Target: Sporulation protein YqfC, from unclassified Lachnospiraceae. Sequence: MRERITDQLQLPTDIMLGAAILTLSDNRILKVENVQGILGCDEKQIRIMTKHFRITIYGTALMVVSYSRDEVLIKGMIDELHYTSREDGA
Starting binder, a 92-residue minibinder: DFIEFDQDASMDELIAELKELLDEAKNSGGGEKFRKAFVRFKHFVFLVAFHAVKNDIPLSEEQRKVLELAKDYLKEIGDEEIYQAVKDFLDN

Predicted complex (target, then binder):
């Protein structure tokens, strides 16, 4: 009987619990799920806090345009997504 | 300019800052000064609403009145998308 090779690949469950999920539509719409907070924003950058990382969205004409409890929707011209450690330098 | 959002600020402090930004936009006169002040105001009102929803923070009557003023101003200027976001927050 041939075994399925994919059955044995597991990511550590505790790493993935509450991880931020980013869904980018072209470079115009970004949805971020599992957001812990918005640290700041202007038209050129939006900085958010997630469980594992601070994520900075760089671009032009950026605006947060909708939300739910754990999710934000960002519109604009998105140039870069930059991940940094939450505890960087601490 | 970049708005840093203080996650530890009280709702009274956040609403007071929102009122200042609203007044700055209304009193900017026009042109680039207005555009910059209005963008700052828009970002901040959204951040306040998101913060309140995220943390289940109820609004006092006075706090709600300031957000109603912000909502009415957004409608006056014709910023329909952010107007709807603030209206939806206040209606829930």

All structures and binding outcomes described here were computed by models; none was measured in a laboratory.

### Variant 1: A49F

The first variant made a single edit in the binder's helix 2, A49F, and it was predicted to be strongly helpful. In the parent, Ala49 only grazed the target's Tyr67, which lies on a strand. Phe49 packed firmly against that residue. The likely reason is size: a methyl group offers Tyr67 little surface, while a phenyl ring offers much more. Nearby, Phe50 gained contact with Gly37 and Val53 with Arg69, while helix 4 lost contacts with Val65 and Met63. Phe49 was carried into the new parent.

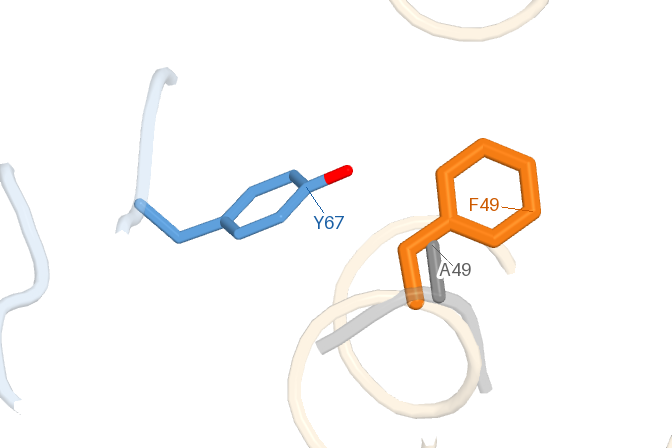
A49F, with the old side chain in gray, the new one in orange and the target's Tyr67 in blue. Only one of the repeated predictions is pictured each time, with dashes for its possible hydrogen bonds; a bond that most other predictions lack is treated as absent in the text.

### Variant 2: F46M, V53A

Two more helix 2 edits, F46M and V53A, came together, and the pair was predicted to be helpful. Phe46 had packed on the target's Met63, Val64, Val65 and Tyr67; Met46 gave up Met63 but kept the other three. Ala53 stayed against Tyr67 but lost its packing and backbone hydrogen bond to Arg69. In helix 4, Glu81 formed a salt bridge with Lys75, and Ile82 packed on Met63. Methionine is long and nonpolar, which probably let it go on covering the valines, but the variant cannot show which edit helped. Both entered the parent.

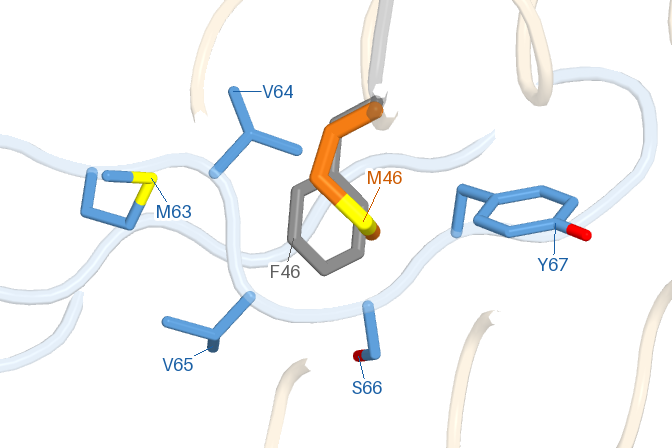
F46M beside the target's Met63, Val64, Val65, Ser66 and Tyr67.

### Variant 3: D1N, K42Y, E81S, I82T

This variant changed the binder's first residue (D1N), one position in helix 2 (K42Y) and two in helix 4 (E81S, I82T). Together they were predicted to be strongly harmful, and the parent stayed as it was. There, Lys42 and Ile82 packed on Met63, Glu81 paired its negative charge with Lys75, and Asp1 lay near Cys41 and Asp42. The model could not place the edited binder with confidence, so the new contacts cannot be read. Serine has no charge to offer Lys75, which may have contributed, but the four edits cannot be separated.

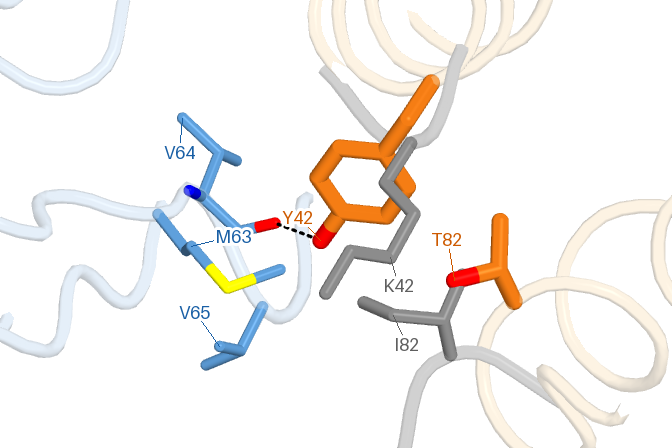
K42Y and I82T, with the target's Met63, Val64 and Val65.

### Variant 4: E17Q, M46V, P58K, A85V

E17Q in helix 1, M46V in helix 2, P58K in a loop and A85V in helix 4 were tried as a set. The prediction was strongly harmful, and none was kept. Positions 17 and 58 had no steady contact with the target before or after. Val85 gained packing on Tyr67, which Ala85 had only brushed. Val46, however, held on to Val64 alone, losing Val65 and Tyr67. Valine is shorter than methionine, so reduced reach is a plausible part of the cause.

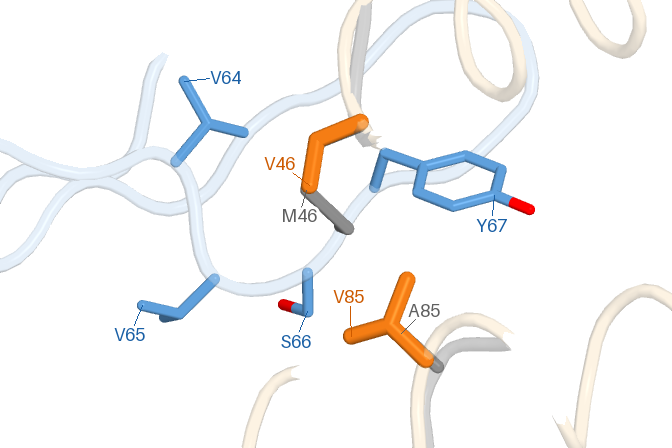
M46V and A85V, with the target's Val64, Val65, Ser66 and Tyr67.

### Variant 5: D1E, I3Y, E4Q, F49I

Three edits near the binder's first strand, D1E, I3Y and E4Q, were joined by F49I in helix 2. As a group they were predicted to be harmless, and the parent was retained. Tyr3 kept the backbone-to-backbone hydrogen bond with the target's Cys41, a bond that does not depend directly on the side chain. Glu1 and Gln4 stayed at the margins, as their predecessors had. Ile49 still packed on Tyr67, which suggests that bulk matters there at least as much as an aromatic ring. Ile82 lost Met63 without an evident penalty.

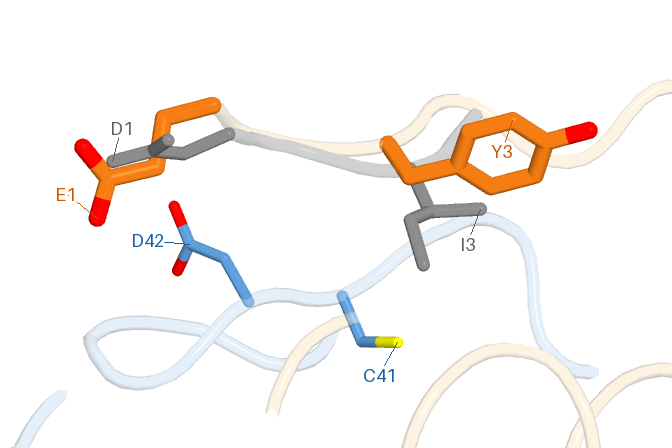
D1E and I3Y, near the target's Cys41 and Asp42.

### Variant 6: I3Q, R35H, E81A, F89M

I3Q in strand 1, R35H in helix 2, and E81A and F89M in helix 4 made up this variant. It was predicted to be strongly harmful, and the parent did not change. Gln3 lost the backbone pairing with Cys41. His35 lost the salt bridge to Glu43, and Ala81 lost both Val65 and the salt bridge to Lys75. Met89 gained Tyr67, while Glu4 reached Leu39 and Arg47, but these did not make up the difference. Losing two charge pairs is a reasonable explanation, though no single edit can be blamed.

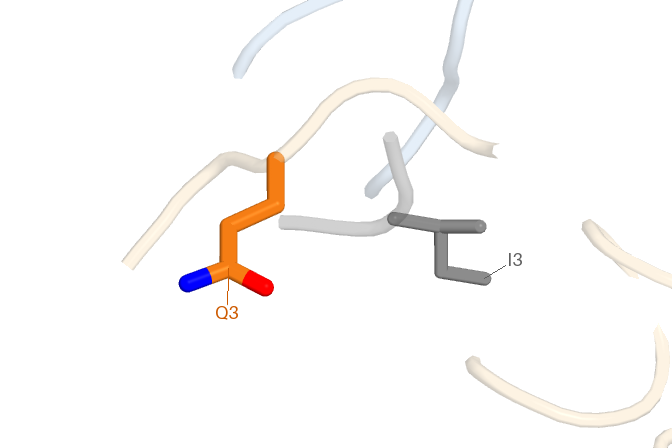
I3Q, with the old binder laid onto the new pose; no target residue is close enough to be drawn.

### Variant 7: F2M, K42R

F2M, in the loop at the start of the binder, was paired with K42R in helix 2. This too was predicted to be strongly harmful, and both edits were dropped. Yet the contacts hardly moved: Met2 still packed on Gly40, Cys41, Asp42, Gln45 and Arg47, as Phe2 had, and Arg42 still packed on Met63. The contacts therefore do not explain the result. Loss of the aromatic ring at position 2 is one possibility.

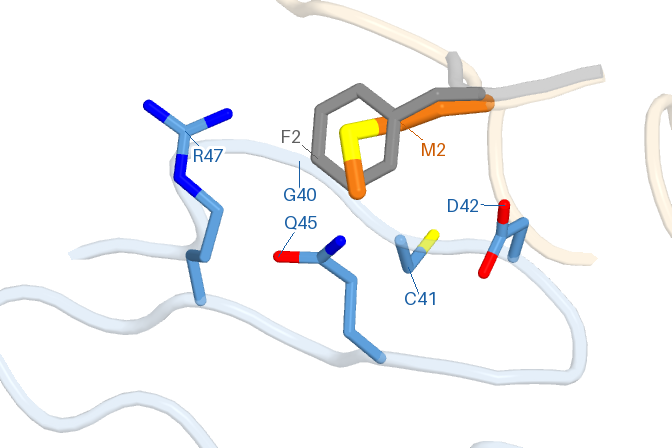
F2M among the target's Gly40, Cys41, Asp42, Gln45 and Arg47.

### Variant 8: K54R

A lone edit near the end of helix 2, K54R, was predicted to be harmless, and the parent kept its lysine. Lys54 had used its side chain to hydrogen bond to the backbone of Val35 and had packed on Gln36. Arg54 only skimmed Val35, Gln36, Arg69 and Asp70, while Ala53 gained a backbone hydrogen bond to Arg69. Both side chains are long and positively charged, which may be why the swap cost so little.

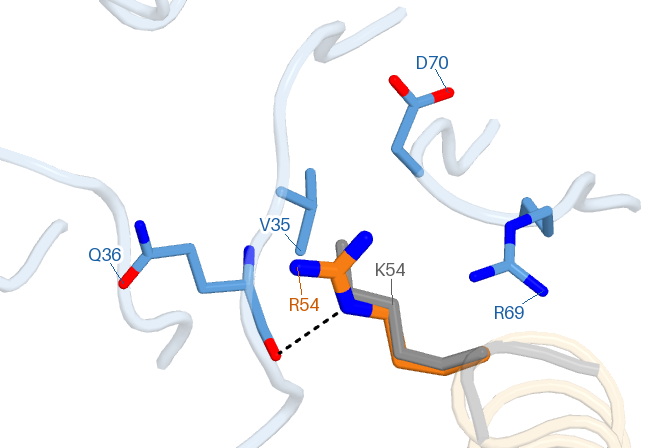
K54R, with the target's Val35, Gln36, Arg69 and Asp70.

### Variant 9: M46V, F50W

Two helix 2 edits, M46V and F50W, were predicted to be strongly harmful together, so the parent stood. Trp50 kept Val35, Gly37, Ile38 and Val72, lost Asp70, and added Ser66 along with hydrogen bonds to Ser66 and to the backbones of Ser68 and Glu71. Val46 again lost Val65 and Tyr67, though it touched Met63 and Val64. Extra hydrogen bonds clearly did not guarantee a better prediction. Tryptophan's greater bulk may suit this site poorly, but M46V clouds the test.

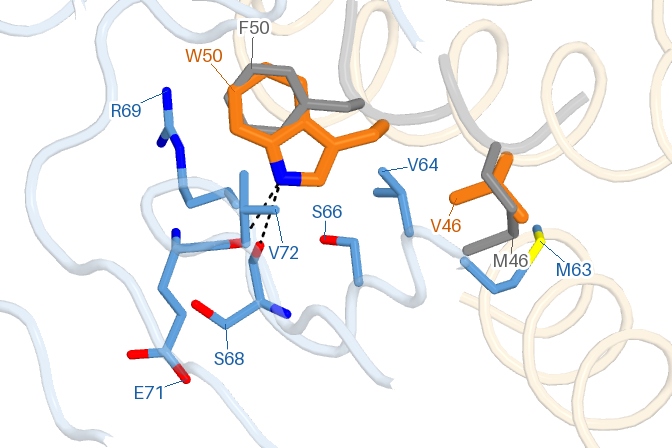
M46V and F50W, with the target's Met63, Val64, Ser66, Ser68, Arg69, Glu71 and Val72.

### Variant 10: I3L, D6N, H43R, M46V

I3L and D6N, near the binder's start, were combined with H43R and M46V in helix 2. The set was predicted to be strongly harmful and was not carried forward. Leu3 kept its backbone bond with Cys41, and position 6 had no steady contact either way. Arg43 lost the side-chain hydrogen bond that His43 had made to the backbone of Leu62, but moved against Glu43. Meanwhile Arg35 lost its salt bridge with Glu43, and Val39 its packing there. The new positive charge may have disturbed that corner. Val46 kept only Val64.

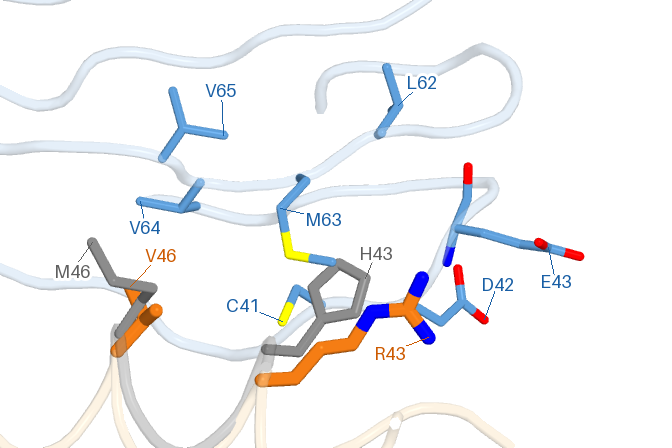
H43R and M46V, with the target's Cys41, Asp42, Glu43, Leu62, Met63, Val64 and Val65.

### Variant 11: K54P

Position 54 was edited alone again, this time as K54P, and the change was predicted to be strongly harmful. Lysine stayed in the parent. The model no longer placed the binder with confidence, so there are no new contacts to trust. Proline fits badly within a helix and has no charged chain to replace lysine's, which probably accounts for the loss.

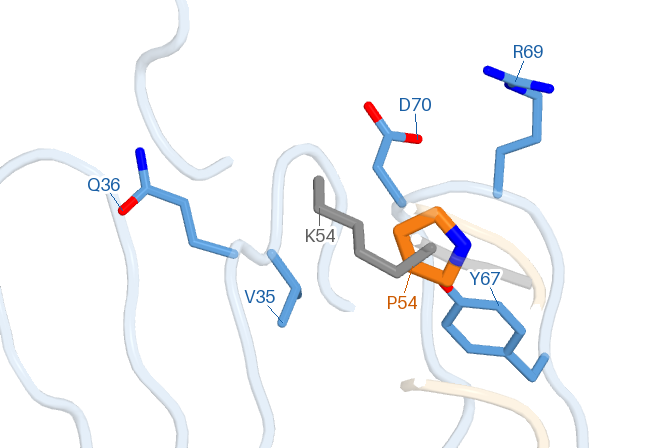
K54P, with the target's Val35, Gln36, Tyr67, Arg69 and Asp70.

### Variant 12: G30S, K54R, Y73F, A85V

This variant joined G30S in a loop, K54R in helix 2, Y73F in helix 3 and A85V in helix 4. The combination was predicted to be helpful, and all four edits entered the parent. Val85 packed on Tyr67, where Ala85 had only skimmed it; the larger nonpolar side chain is a plausible contributor. Arg54 made a backbone hydrogen bond to Arg69, although the two like charges sat close together. Positions 30 and 73 had no steady target contact, and Ile82 lost Met63. K54R had been neutral alone, but the benefit still cannot be assigned to any one edit.

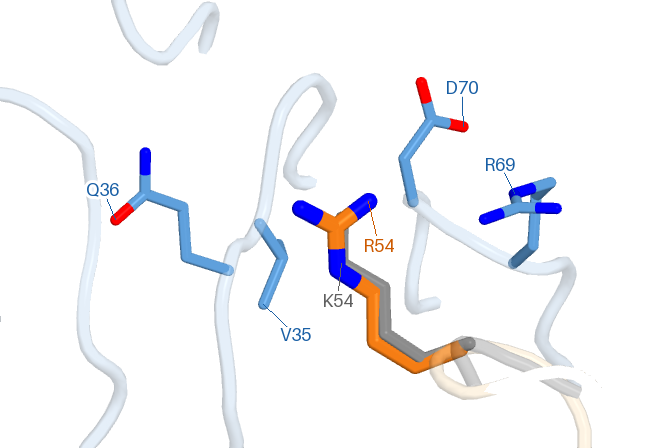
K54R, with the target's Val35, Gln36, Arg69 and Asp70.

### Variant 13: Q7E, H43N, M46I, F49M

Q7E in a loop was grouped with three helix 2 edits, H43N, M46I and F49M. Strongly harmful was the prediction, and the parent was unchanged. Gln7 had hydrogen bonded through its side chain to the backbone of Ile38; Glu7 did not. Asn43 lost Asp42 and the hydrogen bond to the backbone of Leu62, and Ile46 lost Val65. Met49 still packed on Tyr67. Asparagine is smaller than histidine, which may explain its shorter reach, but the edits share the outcome.

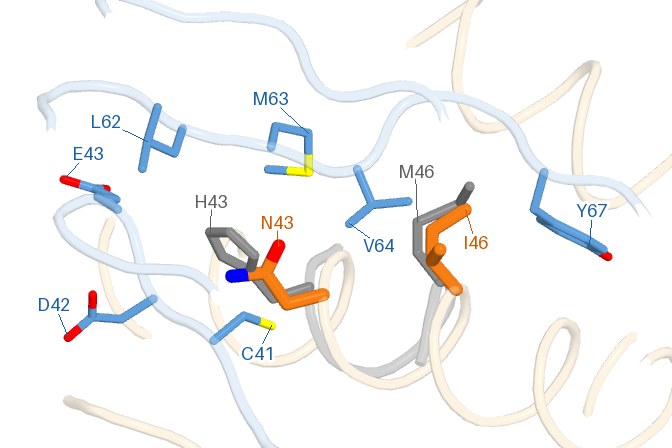
H43N and M46I, with the target's Cys41, Asp42, Glu43, Leu62, Met63, Val64 and Tyr67.

### Variant 14: D1R, F2L, Q7V, D56Y

Four loop edits, D1R, F2L, Q7V and D56Y, were predicted to be strongly harmful as a set, and all were discarded. Leu2 kept most of Phe2's contacts but lost Arg47. Both Arg1 and Leu2 formed backbone hydrogen bonds to Asp42. Val7 lost the hydrogen bond to Ile38, and Tyr56 packed on Arg69 in place of Asp56's salt bridge. Valine's side chain cannot hydrogen bond and tyrosine is normally uncharged, so lost polar pairing is a likely factor.

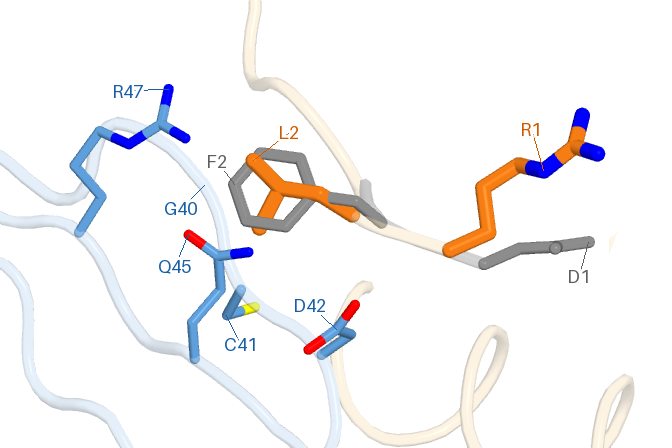
D1R and F2L, with the target's Gly40, Cys41, Asp42, Gln45 and Arg47.

### Variant 15: M46V, F49L, F50H, R54K

All four edits here, M46V, F49L, F50H and R54K, fell in helix 2. They were predicted to be strongly harmful, leaving the parent in place. His50 kept Ile38 and gained Tyr67 but lost Val35, Gly37, Arg69, Asp70 and Val72. Val46 was again reduced to Val64, while Leu49 held Tyr67. Lys54 even gained a salt bridge with Asp70. Histidine is smaller and more polar than phenylalanine, which may have weakened the modelled nonpolar contact.

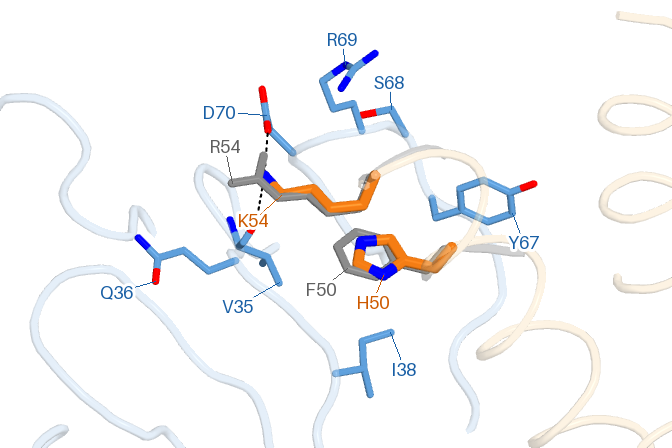
F50H and R54K, with the target's Val35, Gln36, Ile38, Tyr67, Ser68, Arg69 and Asp70.

### Variant 16: E4D

A single strand 1 edit, E4D, was predicted to be harmless, and Glu4 stayed. Glu4 had only grazed Leu39, Gly40 and Arg47; the shorter Asp4 grazed Leu39 alone. With so little contact to begin with, there was probably little to lose.

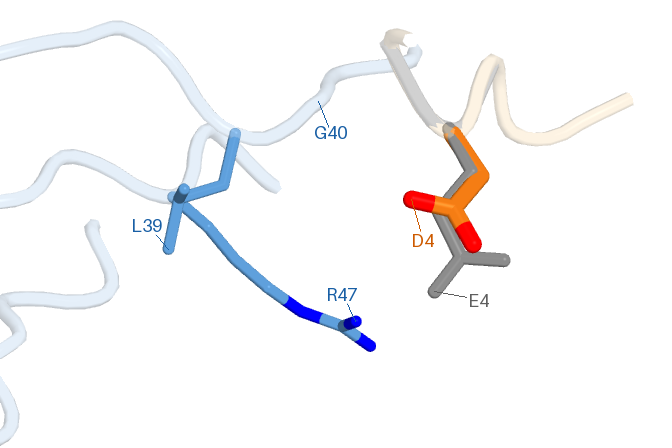
E4D, near the target's Leu39, Gly40 and Arg47.

### Variant 17: E81Y

The last variant edited helix 4 alone, with E81Y, and it was predicted to be harmless; the parent kept Glu81. The salt bridge with Lys75 disappeared, but Tyr81 still packed on Val65 and its side chain hydrogen bonded to that residue's backbone. The new polar contact may have offset the lost charge pair. Val85 lost its packing on Tyr67, while Phe50 gained it.

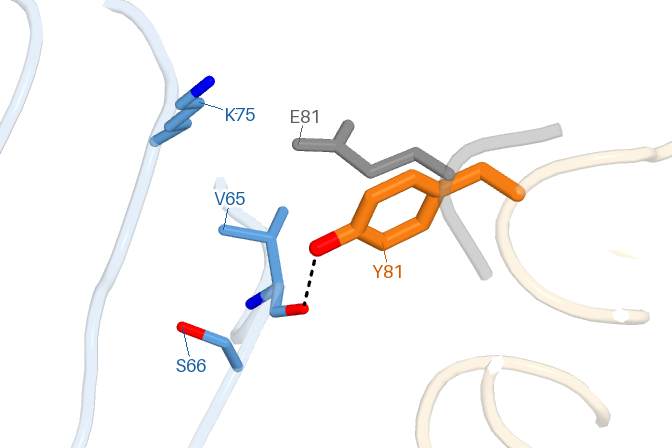
E81Y, with the target's Val65, Ser66 and Lys75.

### The final design

The best design was the parent formed at variant 12, predicted to be far better than the start. It carries G30S, F46M, A49F, V53A, K54R, Y73F and A85V.

Final binder: DFIEFDQDASMDELIAELKELLDEAKNSGSGEKFRKAFVRFKHFVMLVFFHAARNDIPLSEEQRKVLELAKDFLKEIGDEEIYQVVKDFLDN

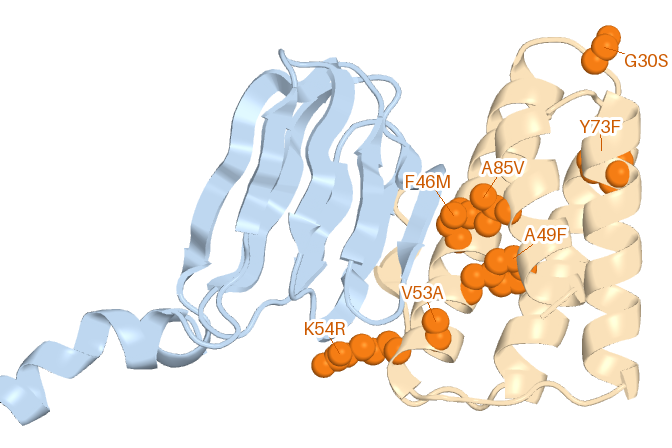
The whole final complex, with the target in pale blue, the binder in pale orange and the side chains that differ from the start as orange spheres.

### What this target wants from a binder

The predictions favor a helix that lays nonpolar side chains along the target's strands. The clearest lesson is at position 49, where bulk against Tyr67 helped on its own; isoleucine was tolerated in a mixed variant, so a ring may not be essential. Position 46 favors methionine: valine appeared in four strongly harmful variants and isoleucine in one, always with other edits. Phenylalanine is the safer choice at 50, since tryptophan and histidine both came in harmful sets, and perhaps at 2, where methionine and leucine did.

Around this core, the predictions favor polar partners: Arg35 for Glu43, His43 for the backbone of Leu62, Gln7 for that of Ile38, and Asp56 for Arg69. Each was lost only in harmful mixed variants, so its own weight is uncertain. Position 54 accepts lysine or arginine but not proline. At 81, tyrosine could replace glutamate, whereas serine and alanine appeared only in harmful sets. Position 3 should keep its backbone pairing with Cys41, though leucine's harmful set shows that this alone is not enough. Position 4 tolerates small changes. What to avoid, above all, is a helix breaker at 54, a shortened side chain at 46, and the assumption that more contacts mean stronger predicted binding.